Nanobody variants against a Planctomycetaceae HPt domain-containing protein

The target was an HPt domain-containing protein from Planctomycetaceae: MISTQNLEPVRSEYADDEDFAELLEMFAEEIPDRRQRLEAAFADQNIEEVKTLAHQLKGAGGGYGYPDLTVVAARLESACKELDSAAMQTHYEALHAYLARITH

The starting nanobody, numbered sequentially along its chain, was: QVQLQESGGGLVQPGGSLRLSCIASGRARFADSYGWFRQVPGKERTFVSGIGWINGDTYYVNSVKGRFTISRDRAKNTVYLQMNSLKPEDTAVYYCAAYRALNEETYWGQGTQVTVSS

This is the structural model for those sequences.
Amino acid sequence: MISTQNLEPVRSEYADDEDFAELLEMFAEEIPDRRQRLEAAFADQNIEEVKTLAHQLKGAGGGYGYPDLTVVAARLESACKELDSAAMQTHYEALHAYLARITH
Amino acid sequence: QVQLQESGGGLVQPGGSLRLSCIASGRARFADSYGWFRQVPGKERTFVSGIGWINGDTYYVNSVKGRFTISRDRAKNTVYLQMNSLKPEDTAVYYCAAYRALNEETYWGQGTQVTVSS
Repeated sequence: MISTQNLEPVRSEYADDEDFAELLEMFAEEIPDRRQRLEAAFADQNIEEVKTLAHQLKGAGGGYGYPDLTVVAARLESACKELDSAAMQTHYEALHAYLARITH
Repeated sequence: QVQLQESGGGLVQPGGSLRLSCIASGRARFADSYGWFRQVPGKERTFVSGIGWINGDTYYVNSVKGRFTISRDRAKNTVYLQMNSLKPEDTAVYYCAAYRALNEETYWGQGTQVTVSS
């Protein structure tokens, strides 16, 4: 099996609408910093920061045309609220991988 | 510098209509959602209506559903609140707000007075 990381870009549902091009570019440019902060918070077992970052990404996802971002972020936020360690690990990994795919 | 500028307030009789406008400039143009809040002297600002800028989804507090309509004009960076069937209890200062979910940042306008009186 050829192991490829899922590097296929996820484009916004609105990526071809030039009225939103500048806004979508700004969003995508902020994602690497968010991903790094999420990684650091998870490594530090800082559940409140993980929850905060997930909440913010959940709130932003659908509005920028990334409905799957909202879904994955919501799952991590819920796992944090429930203090479900196994779910936190699973959904952290999903969100962390998803964020790497957001590009212009 | 004011990044949200409201207009369209005024004095109107019960049952009348007003249309509020809010023009975004500067960093407020990059908000993912916009909304209207209102404030009666001595009370906190309360949510009235909101709209997702890109996706167009709309939200209303129950007391204004069916009477108020929020909309946007993408070309003008403008949000509107059409207020119909106005009641005295709608009297308030109306504030436009712009929200960025990623950093939970809110920009506020300076407000426009709406007065519904006989």

All structures and binding effects here were computed, and experiments might show something different.

The model suggested that L102→A + E104→M left affinity far lower than in the starting design, the first baseline. In the binder's CDR3, L102 had nestled among target F27, E30, R34, L57 and A60, while E104 had hydrogen-bonded to target Q56. Alanine removed most of a hydrophobic anchor and methionine was a poor partner for an amide, so either swap could explain why the variant had no reliable bound structure.

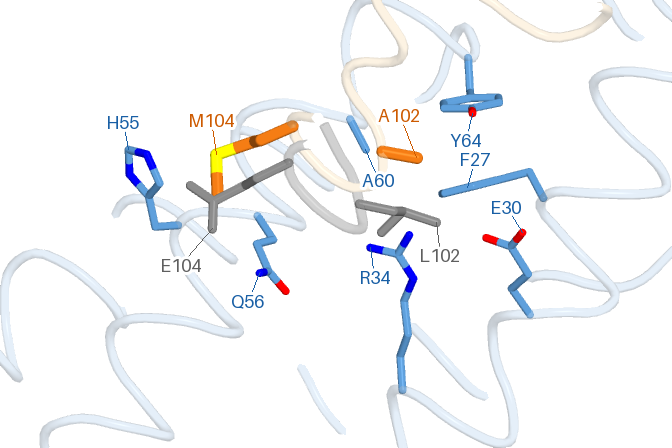
L102→A + E104→M near target F27, R34, Q56 and A60, with old side chains in gray, new ones in orange and target residues in blue. In every panel, a dashed line is a polar contact in that particular model; the text follows the consensus of the predictions, so the two can differ.

F30→I + I54→T versus the baseline gave a large predicted binding advantage to the baseline. Binder F30 in CDR1 had rested on target E22, L23 and M26, and binder I54 in CDR2 on a hydrophobic patch formed by target Y14, F20, L23 and Y64. The variant could not be placed with confidence, perhaps because threonine was too small and polar for that patch.

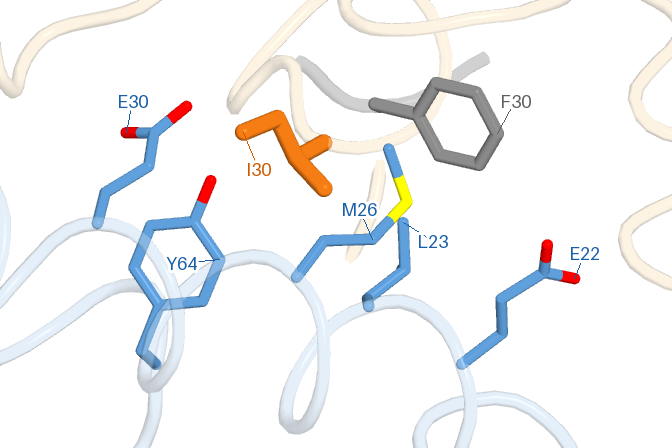
F30→I beside target E22, L23 and M26.

Predicted engagement of the target by the I54→V + E104→D variant waned. Valine still met target Y14 and F20 but no longer reached L23 or Y64, and aspartate only grazed target Q56, without the hydrogen bond. Each swap preserved the chemistry while removing a carbon, which suggested that reach mattered at one or both sites.

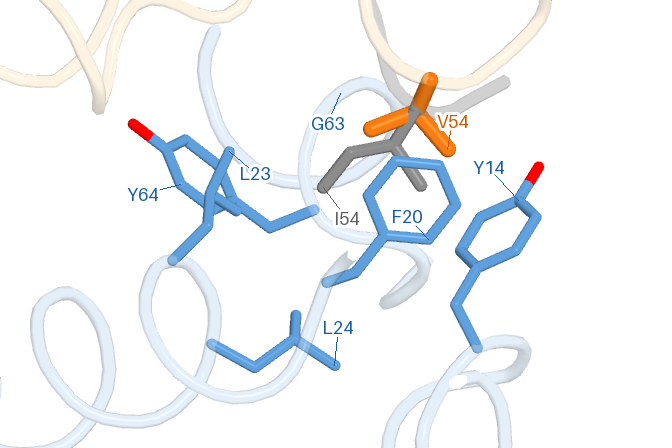
I54→V among target Y14, F20, L23 and Y64.

If W53→M + R100→Y was introduced, binding was expected to weaken greatly. Binder W53 in CDR2 had leaned on target F20, and binder R100 in CDR3 had formed a salt bridge with target E30. No dependable pose emerged, so the loss of the aromatic ring could not be weighed against the loss of the charge.

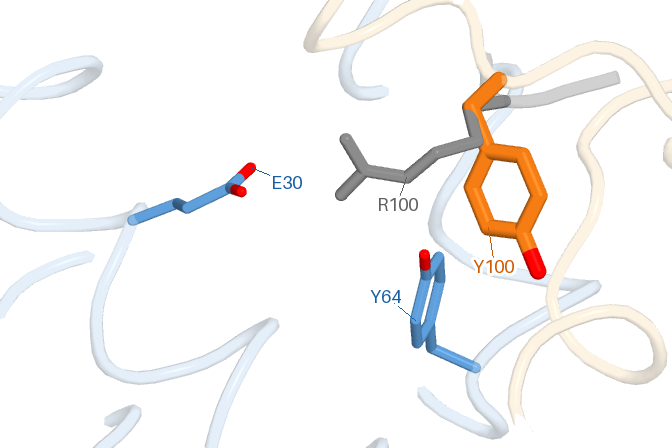
R100→Y near target E30 and Y64.

Due to N55→V + E104→K, the modelled interaction was severely undermined. Binder N55 in CDR2 had lain against Y14 in a target loop, and valine put a branched, nonpolar side chain there. Lysine reversed the charge of the residue that had bonded to target Q56. The variant's placement was too uncertain to reveal any new contacts.

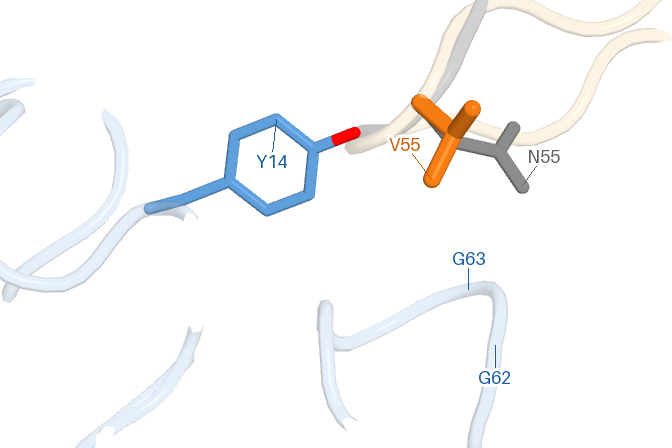
N55→V near target Y14, G62 and G63, with the variant laid onto the baseline's pose.

The model suggested that F30→L + N103→D raised affinity. Binder N103 in CDR3 had only brushed target R34 and Q56, whereas aspartate formed a salt bridge with R34, despite the like charge of target E30 nearby. Leucine kept the contact with target M26 but gave up E22 and L23. The salt bridge seemed the likelier source of the gain, though neither swap was tested alone. Both were carried into the new baseline.

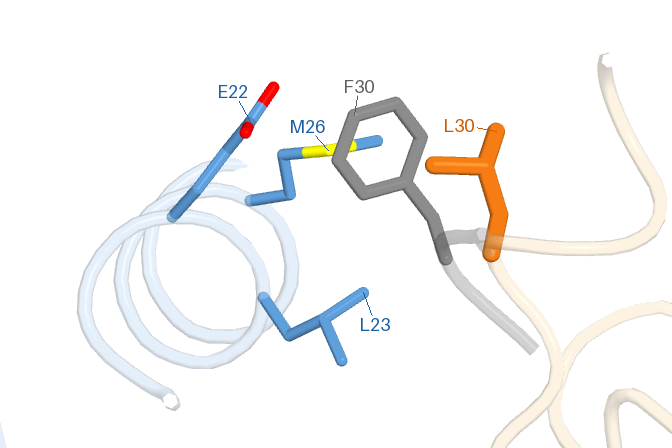
F30→L beside target E22, L23 and M26.

A101→P + E104→D versus this baseline came out heavily in the baseline's favor for predicted binding. Proline sat against target G59 and A60 just as alanine had, though it may have constrained CDR3. Binder E104 had been hydrogen-bonding to target H55 and Q56 in this baseline, and the shorter aspartate again only skimmed Q56. A new backbone hydrogen bond from binder L30 to target Y64 evidently did not compensate.

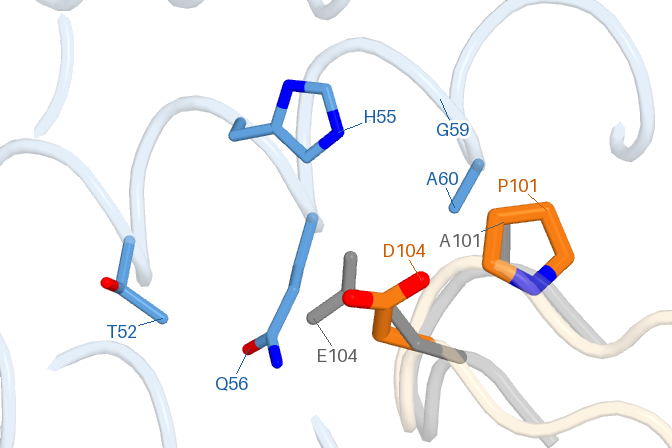
A101→P + E104→D near target H55, Q56, G59 and A60.

Modelled engagement by the L30→M + L102→F variant fell sharply. Binder L30 had touched target M26, and binder L102 had fitted against target F27, R34 and A60. Both replacements were hydrophobic, yet no credible complex was found, hinting that shape mattered as well as hydrophobicity.

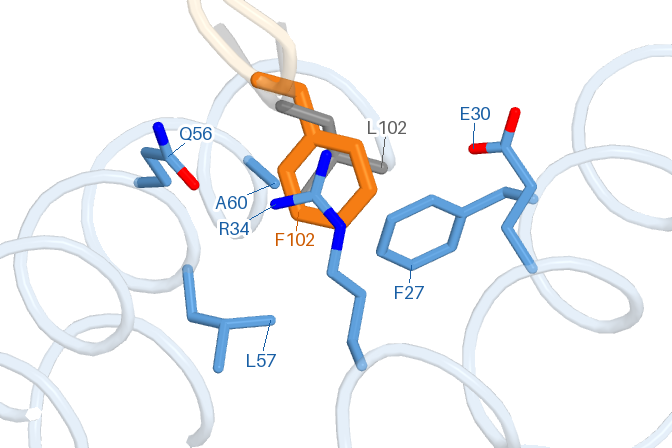
L102→F among target F27, R34, L57 and A60.

With L30→V + I54→T introduced, binding was predicted to become much weaker. Valine added contacts with target L23 and Y64, while threonine lost those same residues and picked up G63. Binder R27 and R29 gained salt bridges to target E30 and E22, respectively, but binder D32, N55 and A101 all lost packing. Poorer coverage of the hydrophobic patch by position 54 plausibly outweighed the additions.

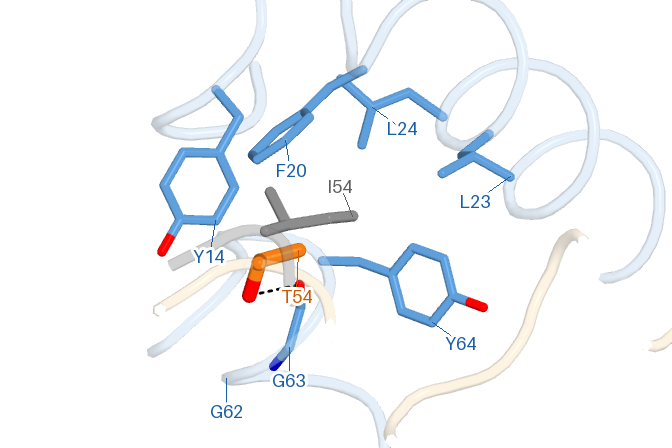
I54→T among target Y14, F20, L23, G63 and Y64.

Due to I54→M + E104→S, the predicted interaction was reinforced. The longer, flexible methionine retained target Y14, F20, L23 and Y64 and extended to L24. Serine gave up the hydrogen bond to target H55 but preserved the one to Q56. Elsewhere, binder R29 paired with target E22 and the backbone of binder L30 bonded to target Y64, while binder L102 lost its backbone bond to target R34. Fuller hydrophobic packing may have helped, but the swaps were not separated. Both entered the baseline.

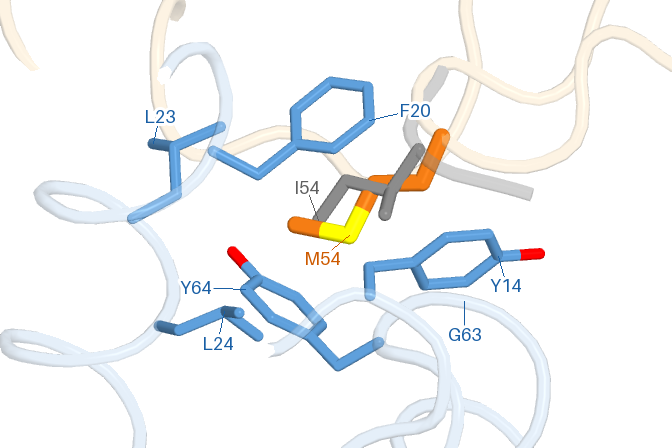
I54→M among target Y14, F20, L23, L24 and Y64.

The model put affinity far below the new baseline's after N55→D + D103→K. Binder N55 had been only just touching target Y14, whereas binder D103 had held the salt bridge to target R34. Lysine would have faced that arginine with another positive charge, a likely penalty, although there was no trustworthy pose to confirm it.

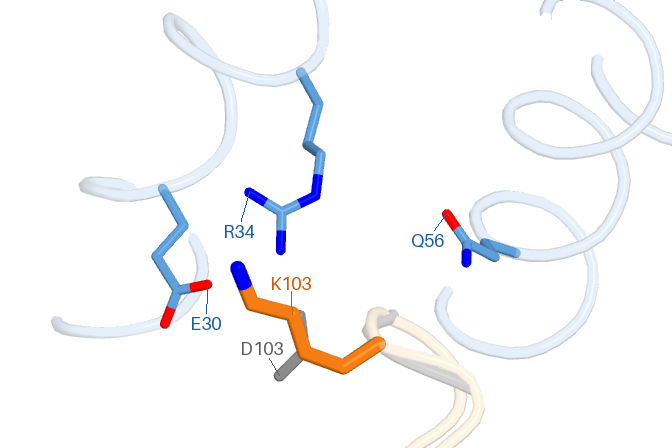
D103→K near target E30, R34 and Q56, with the variant laid onto the baseline's pose.

M54→L + D103→Q versus the baseline left the baseline far ahead in computed binding. Leucine reached target L24 but lost L23, and neutral glutamine could not sustain the salt bridge to target R34. The bridge from binder R100 to target E30 also disappeared, so weaker charge pairing across CDR3 may have contributed.

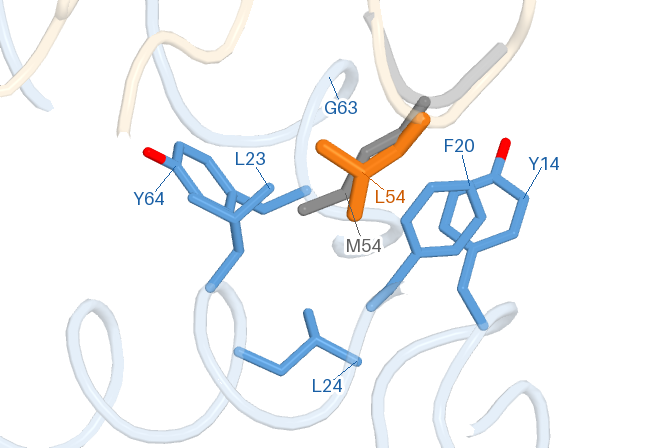
M54→L among target Y14, F20, L23, L24 and Y64.

Predicted engagement by the R100→G + S104→R variant dropped steeply. Glycine removed the side chain that had paired with target E30 and probably loosened the loop, while arginine put bulk and charge where a small serine had bonded to target Q56. The model could not settle on a bound arrangement.

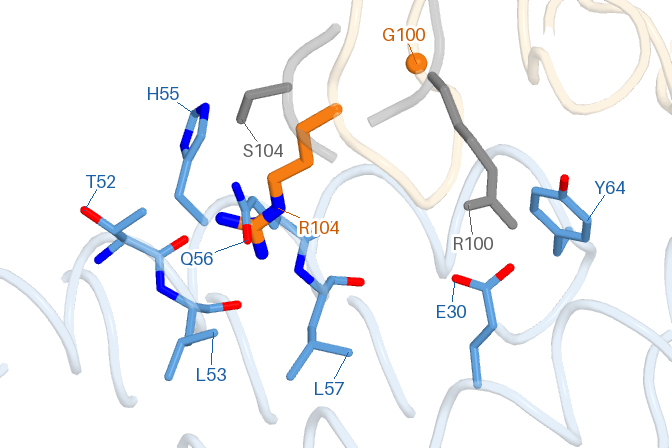
R100→G + S104→R near target E30, H55 and Q56, with the variant laid onto the baseline's pose.

If D32→Y + R100→N was introduced, binding was expected to weaken considerably. In CDR1, tyrosine kept the aspartate's contacts with target G63 and Y64 and added G59. Asparagine, however, lost the salt bridge to target E30 and made only glancing contact with Y64. The missing positive charge was a plausible cause, consistent with the earlier swaps of binder R100.

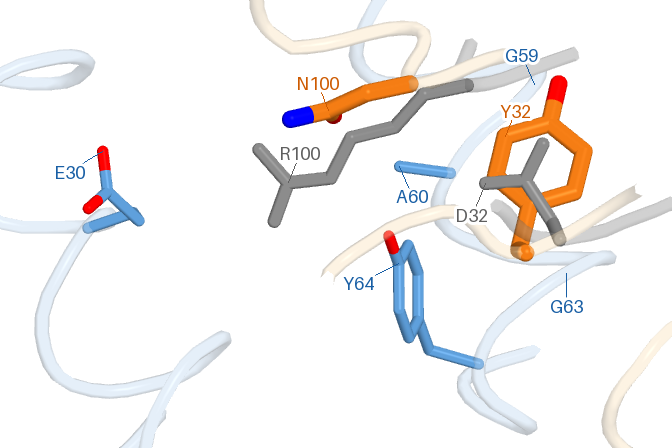
D32→Y + R100→N near target E30, G59, G63 and Y64.

Due to L102→F + S104→G, the computed interaction was badly undermined. Phenylalanine kept leucine's partners, added target I31 and L57, and restored the backbone bond to target R34, so its contacts did not explain the decline. Glycine forfeited the hydrogen bond to target Q56. That loss, a more flexible loop or strain from the larger ring could have been responsible.

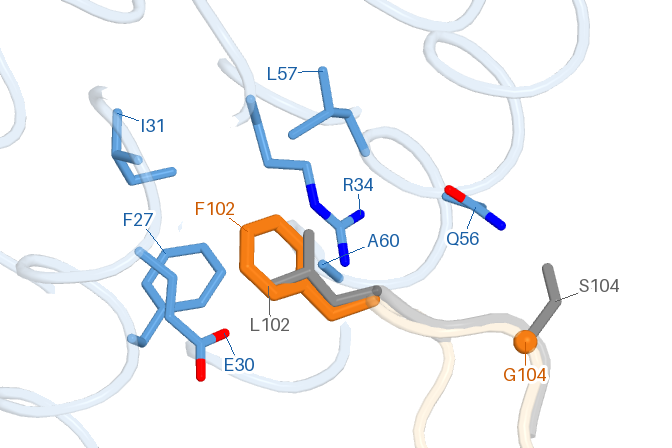
L102→F + S104→G near target F27, I31, R34, Q56 and L57.

The model suggested that A28→T + M54→I left affinity much lower than before. Binder position 28 in CDR1 had no consistent target contact with either side chain. Isoleucine lost target L23 and L24, and binder D32 and W53 also lost their packing. This pointed to the value of methionine, although an indirect effect of the threonine remained possible.

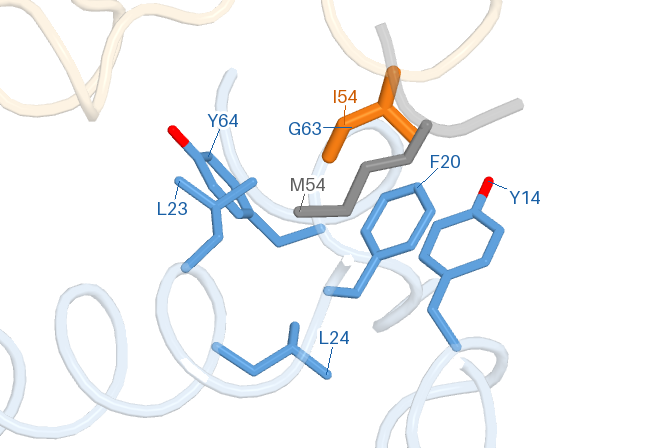
M54→I among target Y14, F20, L23, L24 and Y64.

The best design overall carried F30→L + I54→M + N103→D + E104→S. It had a confidently modelled interface and was predicted to bind far better than the start. Its sequence was: QVQLQESGGGLVQPGGSLRLSCIASGRARLADSYGWFRQVPGKERTFVSGIGWMNGDTYYVNSVKGRFTISRDRAKNTVYLQMNSLKPEDTAVYYCAAYRALDSETYWGQGTQVTVSS

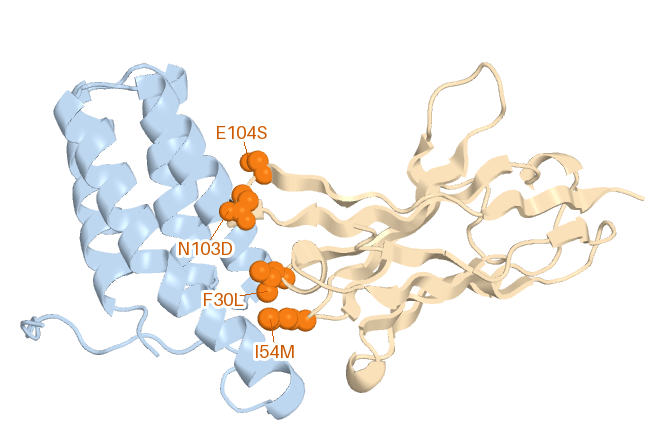
The whole final complex, with the target in pale blue, the binder in pale orange and side chains that differ from the start as orange spheres.

The predictions favored a binder with hydrophobic anchors at positions 54 and 102, supported by charge pairs, though every preference was inferred from paired swaps. At 54 they favored a long, unbranched methionine spanning target Y14, F20, L23, L24 and Y64, and at 102 a leucine against target F27, E30, R34 and A60. They also favored positive R100 and negative D103 on the binder, facing target E30 and R34 respectively, and a side chain at 104 able to hydrogen-bond to target Q56, as serine and glutamate did. Binder L30 and W53 supplied packing on target M26 and F20. Binder R29 paired with target E22, and framework R74 with target D17 and D19, but neither arginine was varied. The swaps to avoid, on these predictions, were those that shortened or branched position 54, replaced L102 with alanine or phenylalanine, removed the charge at 100, neutralized or reversed it at 103, or broke the hydrogen bond from 104 to target Q56.